# A nanobody against a PRC-barrel domain-containing protein

The surface covered by this nanobody, on a PRC-barrel domain-containing protein from Actinomycetes, had three parts: a hydrophobic patch on a helix near the N terminus, an acidic loop, and a helix near the C terminus where proline and alanine lay among charged residues.

Target sequence: MSYLMELWDYRPDVYDRGQSLDLVGYHVQATDGKIGSVDEATYEVGESYIIVDTGPWIFGKKVMLPAQVITSIDPQERYVHVARTKAEIKDSPEFDEARFKEPEYRASLGDYYGRFPR

Starting nanobody: EVQLLESGGGEVQPGGSLRLSCAASGFTSPVIYDSWYRQAPGKQREWVSVINRRGRTDYAESVKGRFTISRDNAKNTLYLQMSSLRAEDTAVYYCAKWVLGSSGRVKPYWGQGTLVTVKP

The two are predicted to dock like this:
Amino acid sequence: MSYLMELWDYRPDVYDRGQSLDLVGYHVQATDGKIGSVDEATYEVGESYIIVDTGPWIFGKKVMLPAQVITSIDPQERYVHVARTKAEIKDSPEFDEARFKEPEYRASLGDYYGRFPR
Amino acid sequence: EVQLLESGGGEVQPGGSLRLSCAASGFTSPVIYDSWYRQAPGKQREWVSVINRRGRTDYAESVKGRFTISRDNAKNTLYLQMSSLRAEDTAVYYCAKWVLGSSGRVKPYWGQGTLVTVKP
């Protein structure tokens, strides 16, 4: 199974699907700083991602992160840590609330994040 | 050889219904998304609906509540049930399957389209 198929799944040691943990509202931490909070999260196998409300960081814009880039979840402090820098996230294909469900966007996002080491 | 064959298009009055079908064959790689698109004369092709491997569906806002995507895996057939049709729904409708290619990239395969005409 290629990395692209796994990109849209939470890492097994990061998220336990049996717990039904809800990530909405969690703080999101890139390797070099906070990027915002979780606005929406999905948990379906093969279709898992978070949408992050970046607040003032990217002038009120949102970003989508495939679940595989999440390296840890802290339910006590309500943090999600991701394995990408703020610059890498800012350079990703632009999130558009009207178009993010289109297969083209998912394919482009998958191509972008699939370039990085795990 | 991959083939996608749409059917079910035709002329319909405003408020009417049609059911589109997309018969698929020849796919050997995993299909990530099954989808419908449409293209009106002089316009860019636009996304209509998608269904993923697990059956989760999503719709363009302009068709939400009026169109329903579904799939019959035993028949390798994708459907689009259209109801409450309007003049703006007139378009050539295409099914597309998004497939994991040998390079690990997701690539679309397109049918040839079926024309839906909603009379003014």

Every structure and binding effect described here was predicted by computation, not measured. Residues are numbered sequentially along each chain, without an antibody numbering scheme.

At the start, the binder's three recognition loops, CDR1 to CDR3, converged on target Leu4 and Met5, and CDR2 also met the acidic loop from Glu44 to Glu47. Binder Tyr33, Trp47, Val50 and Trp98 surrounded target Pro103. In each round, a script applied mutations to the best design so far, the incumbent.

## Round 1

Introduced into the binder, tryptophan 98 to tyrosine, leucine 100 to alanine, serine 102 to aspartate and arginine 105 to tyrosine gave a predicted affinity that was severely compromised.

In CDR3, Trp98 had covered target Pro103, Glu104 and Ala107, Leu100 had touched Leu4, and Arg105 had formed a salt bridge with Asp111. Ser102 had no regular partner. The variant could not be placed reliably, and no single mutation could be blamed. The starting design remained the incumbent.

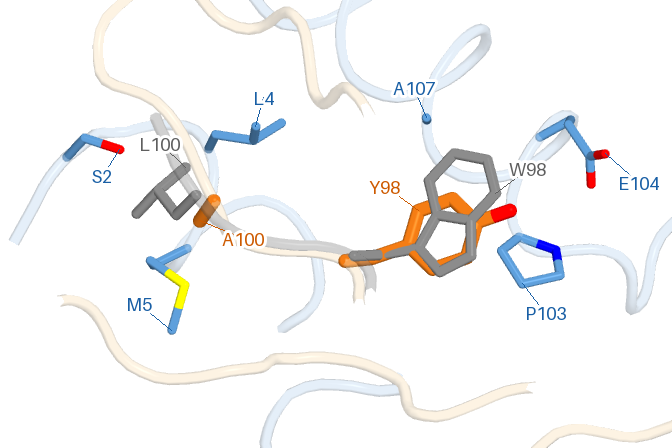
Tryptophan 98 to tyrosine and leucine 100 to alanine, overlaid on the earlier pose near target Leu4, Pro103 and Glu104, with old side chains gray, new ones orange and target residues blue. Here and below, any dashes link polar atoms that lie close in one sampled model; a bond that most other predictions lack is treated as absent in the text.

## Round 2

With tyrosine 33 to aspartate and tryptophan 98 to leucine, the binder appeared in the model to bind far less tightly, and the variant was dropped.

Both rings had rested against target Pro103, with Tyr33 of CDR1 also reaching Arg106. Aromatic faces pack well against proline, so removing two at once may explain why no dependable complex emerged.

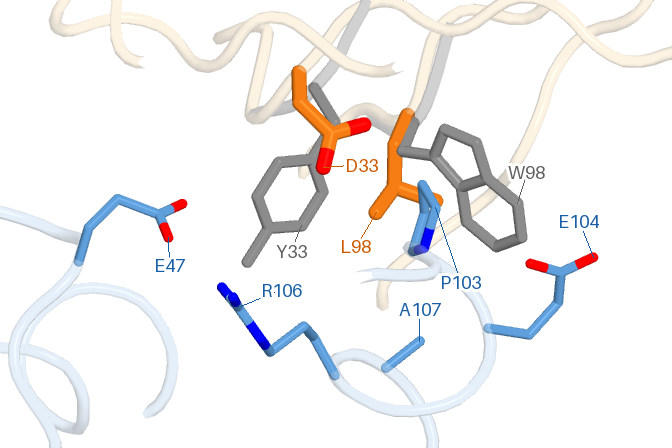
Tyrosine 33 to aspartate and tryptophan 98 to leucine, overlaid on the earlier pose near target Pro103, Glu104 and Arg106.

## Round 3

It seemed that tyrosine 33 to histidine and leucine 100 to serine left predicted affinity much lower, so the incumbent stood.

Histidine offered a smaller, more polar ring to target Pro103 and Arg106, while serine removed a hydrophobic partner from target Leu4. Two patches may have been weakened together, although the variant's placement was too uncertain to show this.

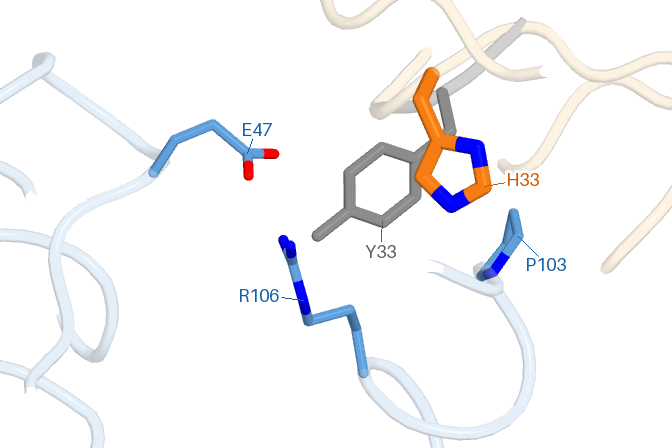
Tyrosine 33 to histidine, overlaid on the earlier pose near target Glu47, Pro103 and Arg106.

## Round 4

In the variant carrying aspartate 58 to serine and leucine 100 to threonine, modelled recognition of the target was far poorer, and neither mutation was kept.

Asp58 in CDR2 had formed a salt bridge with target Lys101, which neutral serine could not reproduce. Threonine offered less hydrocarbon to target Leu4. Either loss could have mattered, and no trustworthy pose was available to separate them.

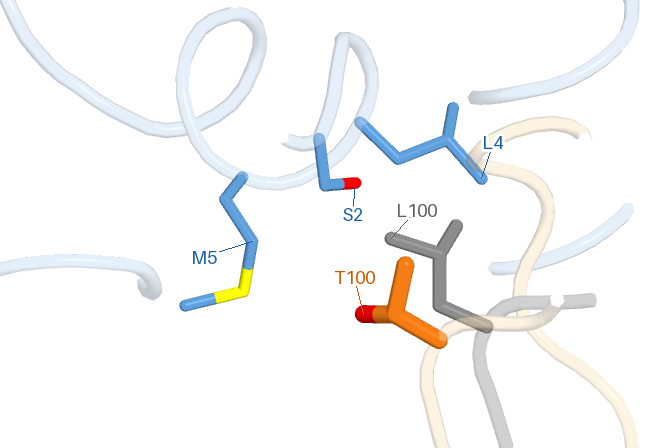
Leucine 100 to threonine beside target Ser2, Leu4 and Met5.

## Round 5

The mutations arginine 56 to leucine and leucine 100 to valine spared predicted affinity, leaving it about the same and the incumbent in place.

In CDR2, Leu56 retained arginine's contact with target Glu44 and added Glu47. The shorter Val100 lost target Leu4 and only grazed Ser2. Neither original side chain seemed indispensable, though a gain at one site might have masked a loss at the other.

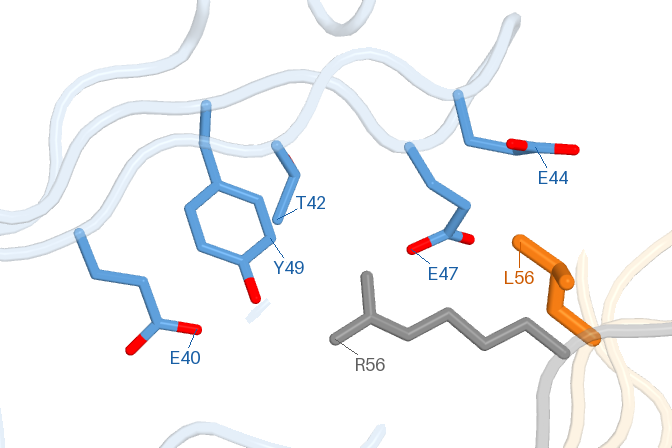
Arginine 56 to leucine beside target Glu44 and Glu47.

## Round 6

Binding was computed for asparagine 52 to arginine, arginine 56 to lysine and tryptophan 98 to valine, and the result was a large loss relative to the incumbent, which stayed.

Binder Asn52 and Arg56 had touched target Glu47 and Glu44, respectively. Positive charge might suit that loop, yet no convincing complex formed. Crowding at position 52 or loss of the ring over target Pro103 were possible causes.

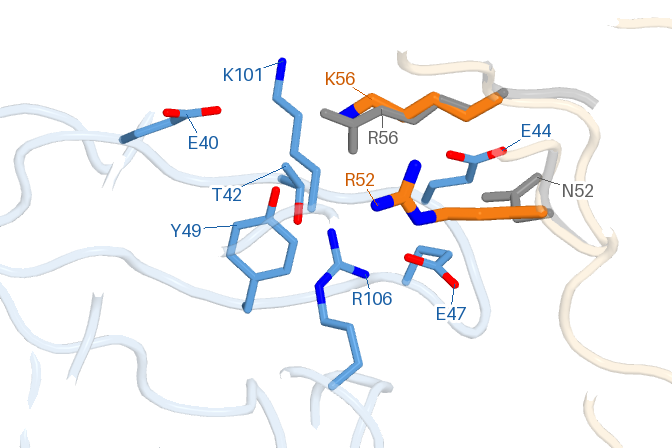
Asparagine 52 to arginine and arginine 56 to lysine, overlaid on the earlier pose near target Glu44 and Glu47.

## Round 7

Introduced into CDR2, valine 50 to isoleucine and aspartate 58 to glutamine gave a sharply reduced predicted affinity and were discarded.

Val50 had sat against target Pro103, where an extra carbon may have been hard to accommodate. Glutamine removed the charge that had paired with target Lys101. Both explanations rested on the old contacts, since the new ones could not be established.

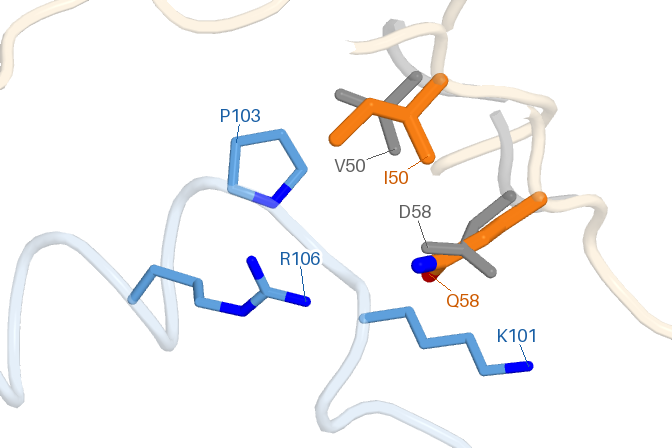
Aspartate 58 to glutamine and valine 50 to isoleucine beside target Lys101, Pro103 and Arg106.

## Round 8

With arginine 56 to tryptophan, leucine 100 to phenylalanine and valine 106 to glycine, the binder was predicted to hold the target far less tightly, and the incumbent remained.

Val106 in CDR3 had bridged target Leu4 and Ala107. Glycine removed that side chain and probably loosened the loop, while bulky rings replaced the partners of target Glu44 and Leu4. The variant found no settled orientation.

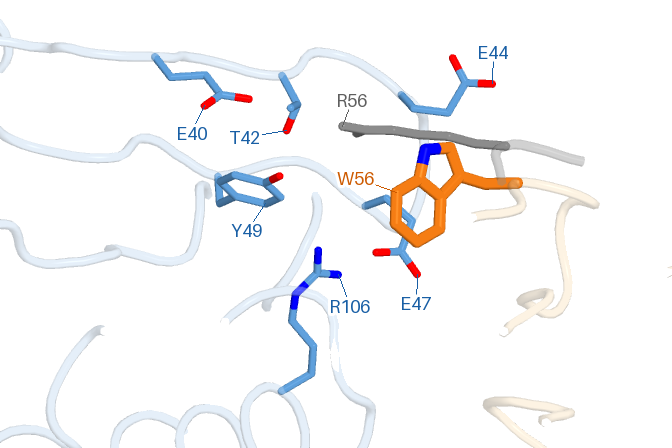
Arginine 56 to tryptophan beside target Glu44, Glu47 and Tyr49.

## Round 9

It seemed that arginine 54 to asparagine, aspartate 58 to threonine and leucine 100 to phenylalanine left computed affinity far lower, and the set was rejected.

The original residues had met target Val45, Lys101 and Leu4, respectively. The new interface was unresolved, but another large loss accompanying the removal of Asp58 suggested that its salt bridge mattered.

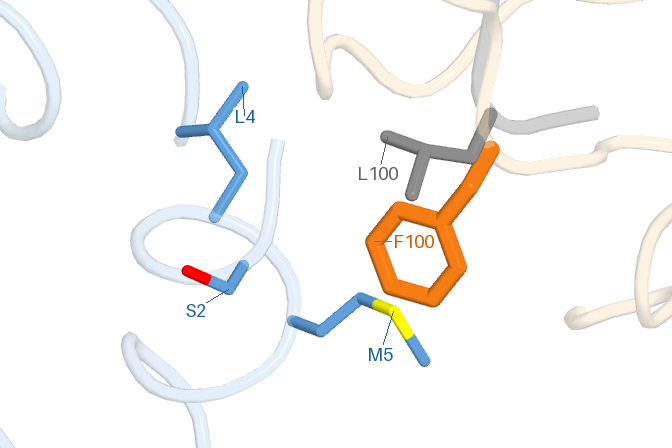
Leucine 100 to phenylalanine beside target Ser2, Leu4 and Met5.

## Round 10

In the variant with tyrosine 33 to aspartate, asparagine 52 to threonine and aspartate 58 to leucine, predicted recognition was much poorer, and nothing was carried forward.

The mutations removed a ring from target Pro103 and Arg106, an amide from Glu47 and a countercharge from Lys101. No reliable pose survived, plausibly because several neighbouring supports went together.

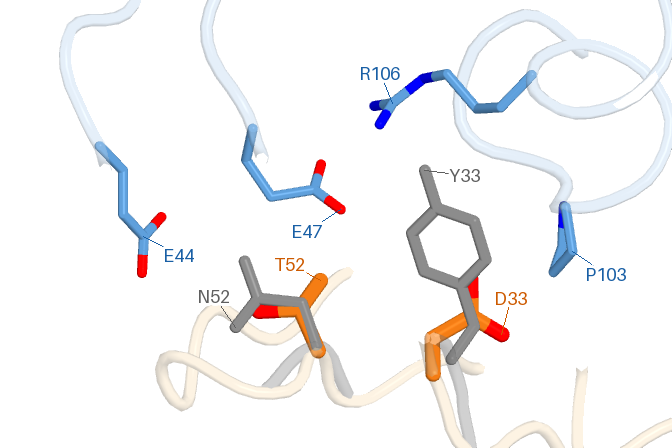
Tyrosine 33 to aspartate and asparagine 52 to threonine, overlaid on the earlier pose near target Glu47, Pro103 and Arg106.

## Round 11

The mutations isoleucine 32 to leucine, arginine 53 to tyrosine and arginine 54 to asparagine greatly boosted predicted affinity, and this variant became the incumbent.

Leu32 in CDR1 kept the contact with target Met5. In CDR2, Tyr53 also lay against Met5 and added a hydrogen bond to its backbone, while Asn54 replaced simple packing against target Val45 with a hydrogen bond to that residue's backbone. Framework Tyr37 lost its hydrogen bond and packing with target Glu104.

An aromatic ring suits methionine, and a short amide can engage an exposed peptide group. These features probably outweighed the loss, though the credit belonged to the three mutations jointly.

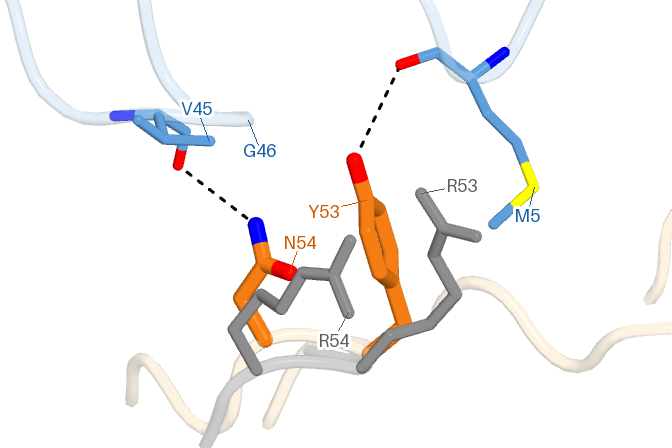
Arginine 53 to tyrosine and arginine 54 to asparagine near target Met5, Val45 and Gly46, with the old binder overlaid on the new pose.

## Round 12

Binding was modelled for arginine 56 to lysine and arginine 105 to tyrosine, and the result was a loss relative to the new incumbent, which was retained.

Arg56 had by now rested against target Glu47, whereas Lys56 formed salt bridges with both Glu44 and Glu47. Tyr105 kept the contact with target Asp111 and removed a positive charge near Arg115. Binder Asp58, however, came close to the like-charged Glu47. These mostly attractive changes did not readily explain the result.

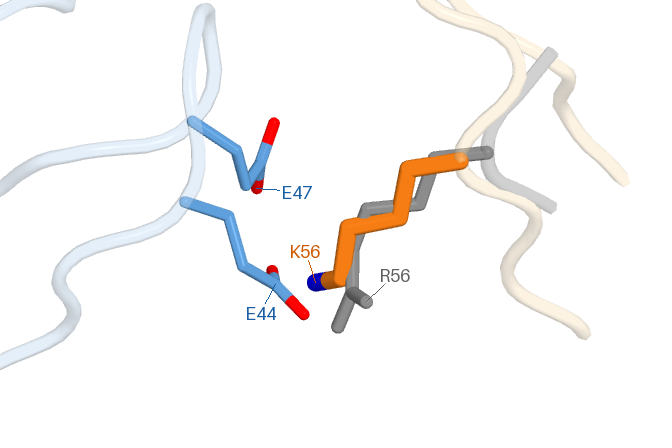
Arginine 56 to lysine beside target Glu44 and Glu47.

## Round 13

Introduced together, tyrosine 53 to arginine and valine 106 to proline gave a badly compromised predicted affinity and were not adopted.

The reversion removed the tyrosine that had bonded to the backbone of target Met5. Val106 had touched target Ala107 and made a hydrogen bond to Asp111 through its own backbone. Proline lacks an amide hydrogen and may have broken that bond, although no clear pose confirmed it.

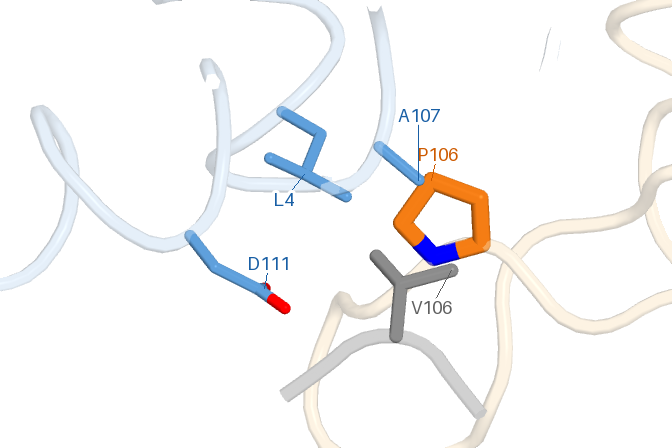
Valine 106 to proline beside target Leu4, Ala107 and Asp111.

## Round 14

With tyrosine 53 to asparagine, arginine 56 to lysine, tryptophan 98 to arginine and glycine 104 to leucine, the modelled binder appeared to bind far less tightly, and the incumbent stood.

Target Met5 and Pro103 each lost an aromatic partner, a plausible reason why the variant could not be positioned with confidence. Binder Arg56 had touched Glu47, and Gly104 had just brushed target Leu4 and Asp111, where leucine may have lacked room.

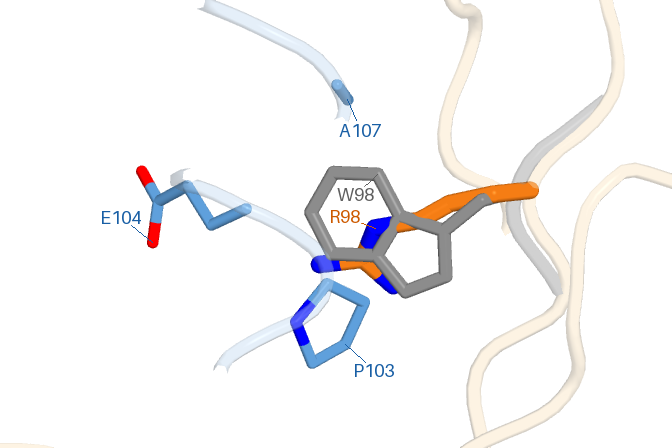
Tryptophan 98 to arginine, overlaid on the earlier pose near target Pro103, Glu104 and Ala107.

## Round 15

It seemed that tyrosine 33 to valine and arginine 105 to serine left expected affinity much lower, and both were discarded.

Valine was hydrophobic but probably too short to span target Pro103 and Arg106 as tyrosine had. Serine removed a like charge near target Arg115 but offered little to pack against Asp111. The new contacts remained undetermined.

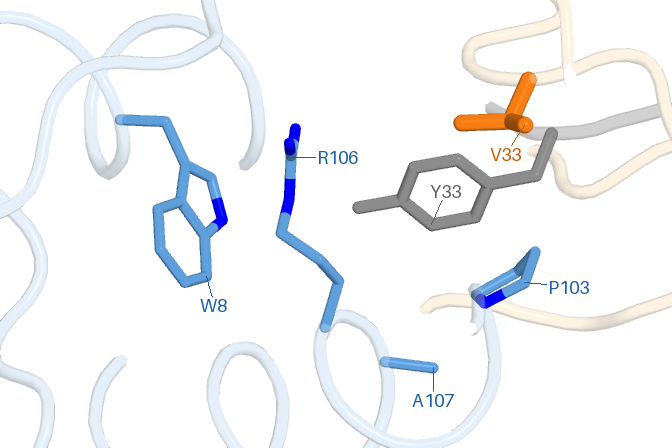
Tyrosine 33 to valine beside target Trp8, Pro103 and Arg106.

## Round 16

In the variant with asparagine 54 to glycine and leucine 100 to tyrosine, predicted recognition was poorer, and the incumbent was kept.

Tyr100 extended leucine's contact with target Leu4 to Met1 and Met5, and hydrogen-bonded to the backbones of Leu4 and Met5. Binder Tyr37 also regained target Glu104. However, Gly54 lost the bond to target Val45, and Arg56 left Glu47. The hold on the acidic loop may have been worth more than the added contacts.

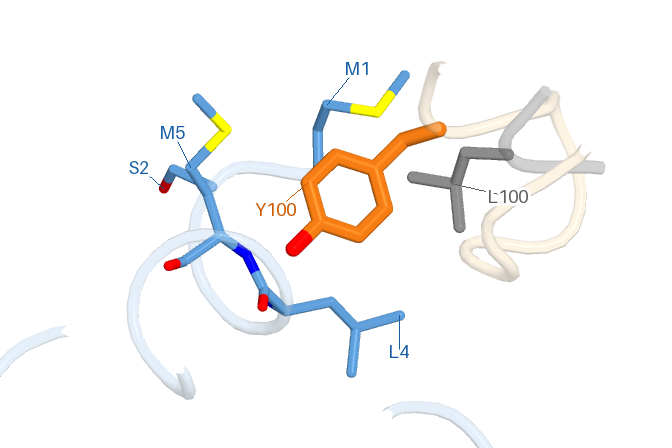
Leucine 100 to tyrosine beside target Met1, Leu4 and Met5.

## Round 17

The mutations leucine 100 to alanine and arginine 105 to tyrosine boosted predicted affinity, and both passed into the incumbent.

Ala100 only skimmed target Leu4, where leucine had packed. Tyr105 stayed against target Asp111 without placing a positive charge beside Arg115, which may have relieved repulsion. The same tyrosine had accompanied losses in rounds 1 and 12, so any benefit depended on the rest of the binder. Binder Asp58 again approached target Glu47, suggesting that this proximity alone had not decided round 12.

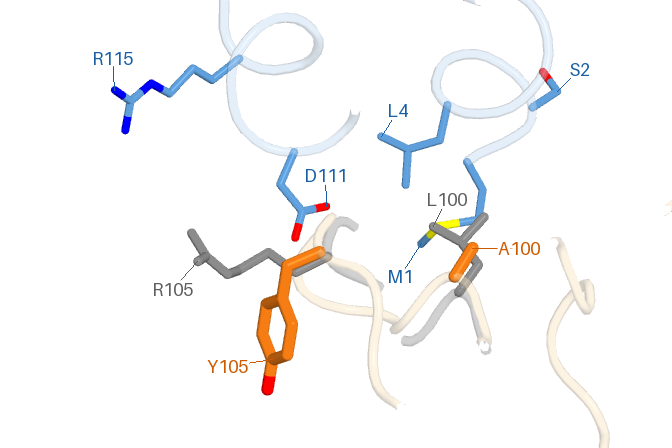
Arginine 105 to tyrosine and leucine 100 to alanine beside target Leu4, Asp111 and Arg115.

## Round 18

Binding was computed for arginine 56 to lysine, threonine 57 to isoleucine, tryptophan 98 to tyrosine and serine 103 to aspartate, and the result was a gain over the incumbent. All four were carried forward.

Tyr98 preserved the aromatic cover on target Pro103, Glu104 and Ala107 and added a hydrogen bond to Glu104. Lys56 kept target Glu47 but lacked the salt bridge to Glu44 that arginine had made in the preceding incumbent. Binder positions 57 and 103 had no consistent target contact before or after.

Elsewhere, binder Tyr37 bonded to the backbone of Glu104, the Gly104 backbone bonded to target Arg115, and Val106 met target Leu4. A better fit along the C-terminal helix was a plausible cause, but no mutation was tested alone.

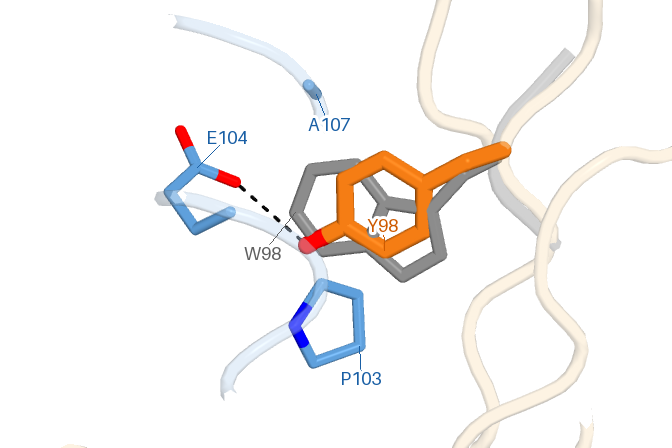
Tryptophan 98 to tyrosine beside target Pro103, Glu104 and Ala107.

## Round 19

Introduced into the binder, tyrosine 53 to glutamine, asparagine 54 to leucine and tyrosine 105 to glutamine gave a greatly reduced predicted affinity and were rejected.

Gln53 still touched target Met5, but without an aromatic face. Leu54 lay against target Met1 and Val45 but lost the backbone hydrogen bond, and Gln105 kept Asp111 while losing Arg115. Binder Pro30 also left Met5, and Gly104 lost its bond to Arg115. All three parts of the interface appeared to suffer.

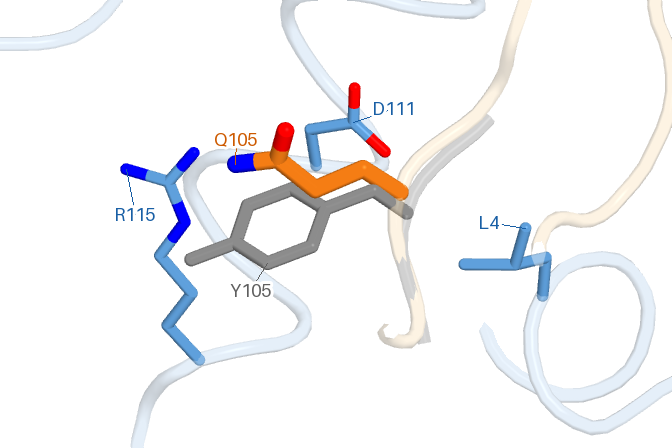
Tyrosine 105 to glutamine beside target Leu4, Asp111 and Arg115.

## The final design

The best design was the round 18 variant, which combined the mutations of rounds 11, 17 and 18. It was predicted to bind far better than the starting nanobody, and its interface was modelled with confidence.

Final sequence: EVQLLESGGGEVQPGGSLRLSCAASGFTSPVLYDSWYRQAPGKQREWVSVINYNGKIDYAESVKGRFTISRDNAKNTLYLQMSSLRAEDTAVYYCAKYVAGSDGYVKPYWGQGTLVTVKP

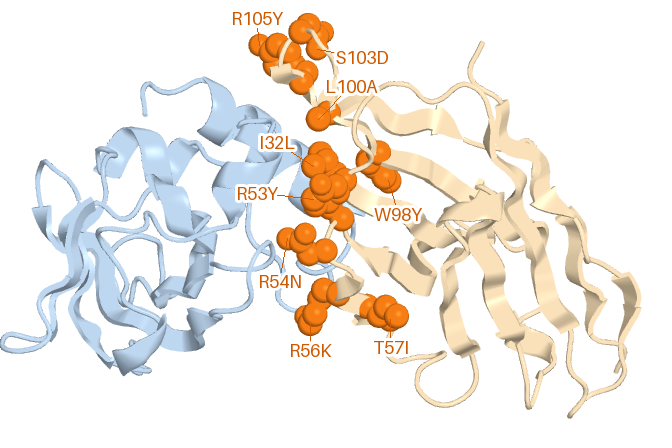
The whole final complex, with the target pale blue, the binder pale orange and side chains that differ from the start as orange spheres.

## What this target wants from a binder

Because mutations always came in groups, the preferences of single positions are inferences. Around target Pro103, the predictions favored an enclosure of binder Tyr33, Trp47, Val50 and an aromatic residue at 98, where tyrosine could also bond to Glu104. Beside it, they favored Asp58 opposite target Lys101. Farther along the helix, the favored arrangement had Tyr105 across target Asp111 and Arg115, with backbone hydrogen bonds from binder Gly104 and Val106.

At target Leu4 and Met5, the predictions favored Leu32 and Tyr53, while alanine sufficed at binder position 100. At the acidic loop, they favored short amides, with Asn52 bonding to Glu47 and Asn54 to the Val45 backbone. Binder position 56 accepted arginine, lysine or leucine in suitable company, and extra salt bridges there did not ensure a gain.

The predictions argued against removing the rings at binder positions 33, 53 and 98, neutralizing Asp58, putting glycine or proline at 106, or giving up the Asn54 hydrogen bond for more packing.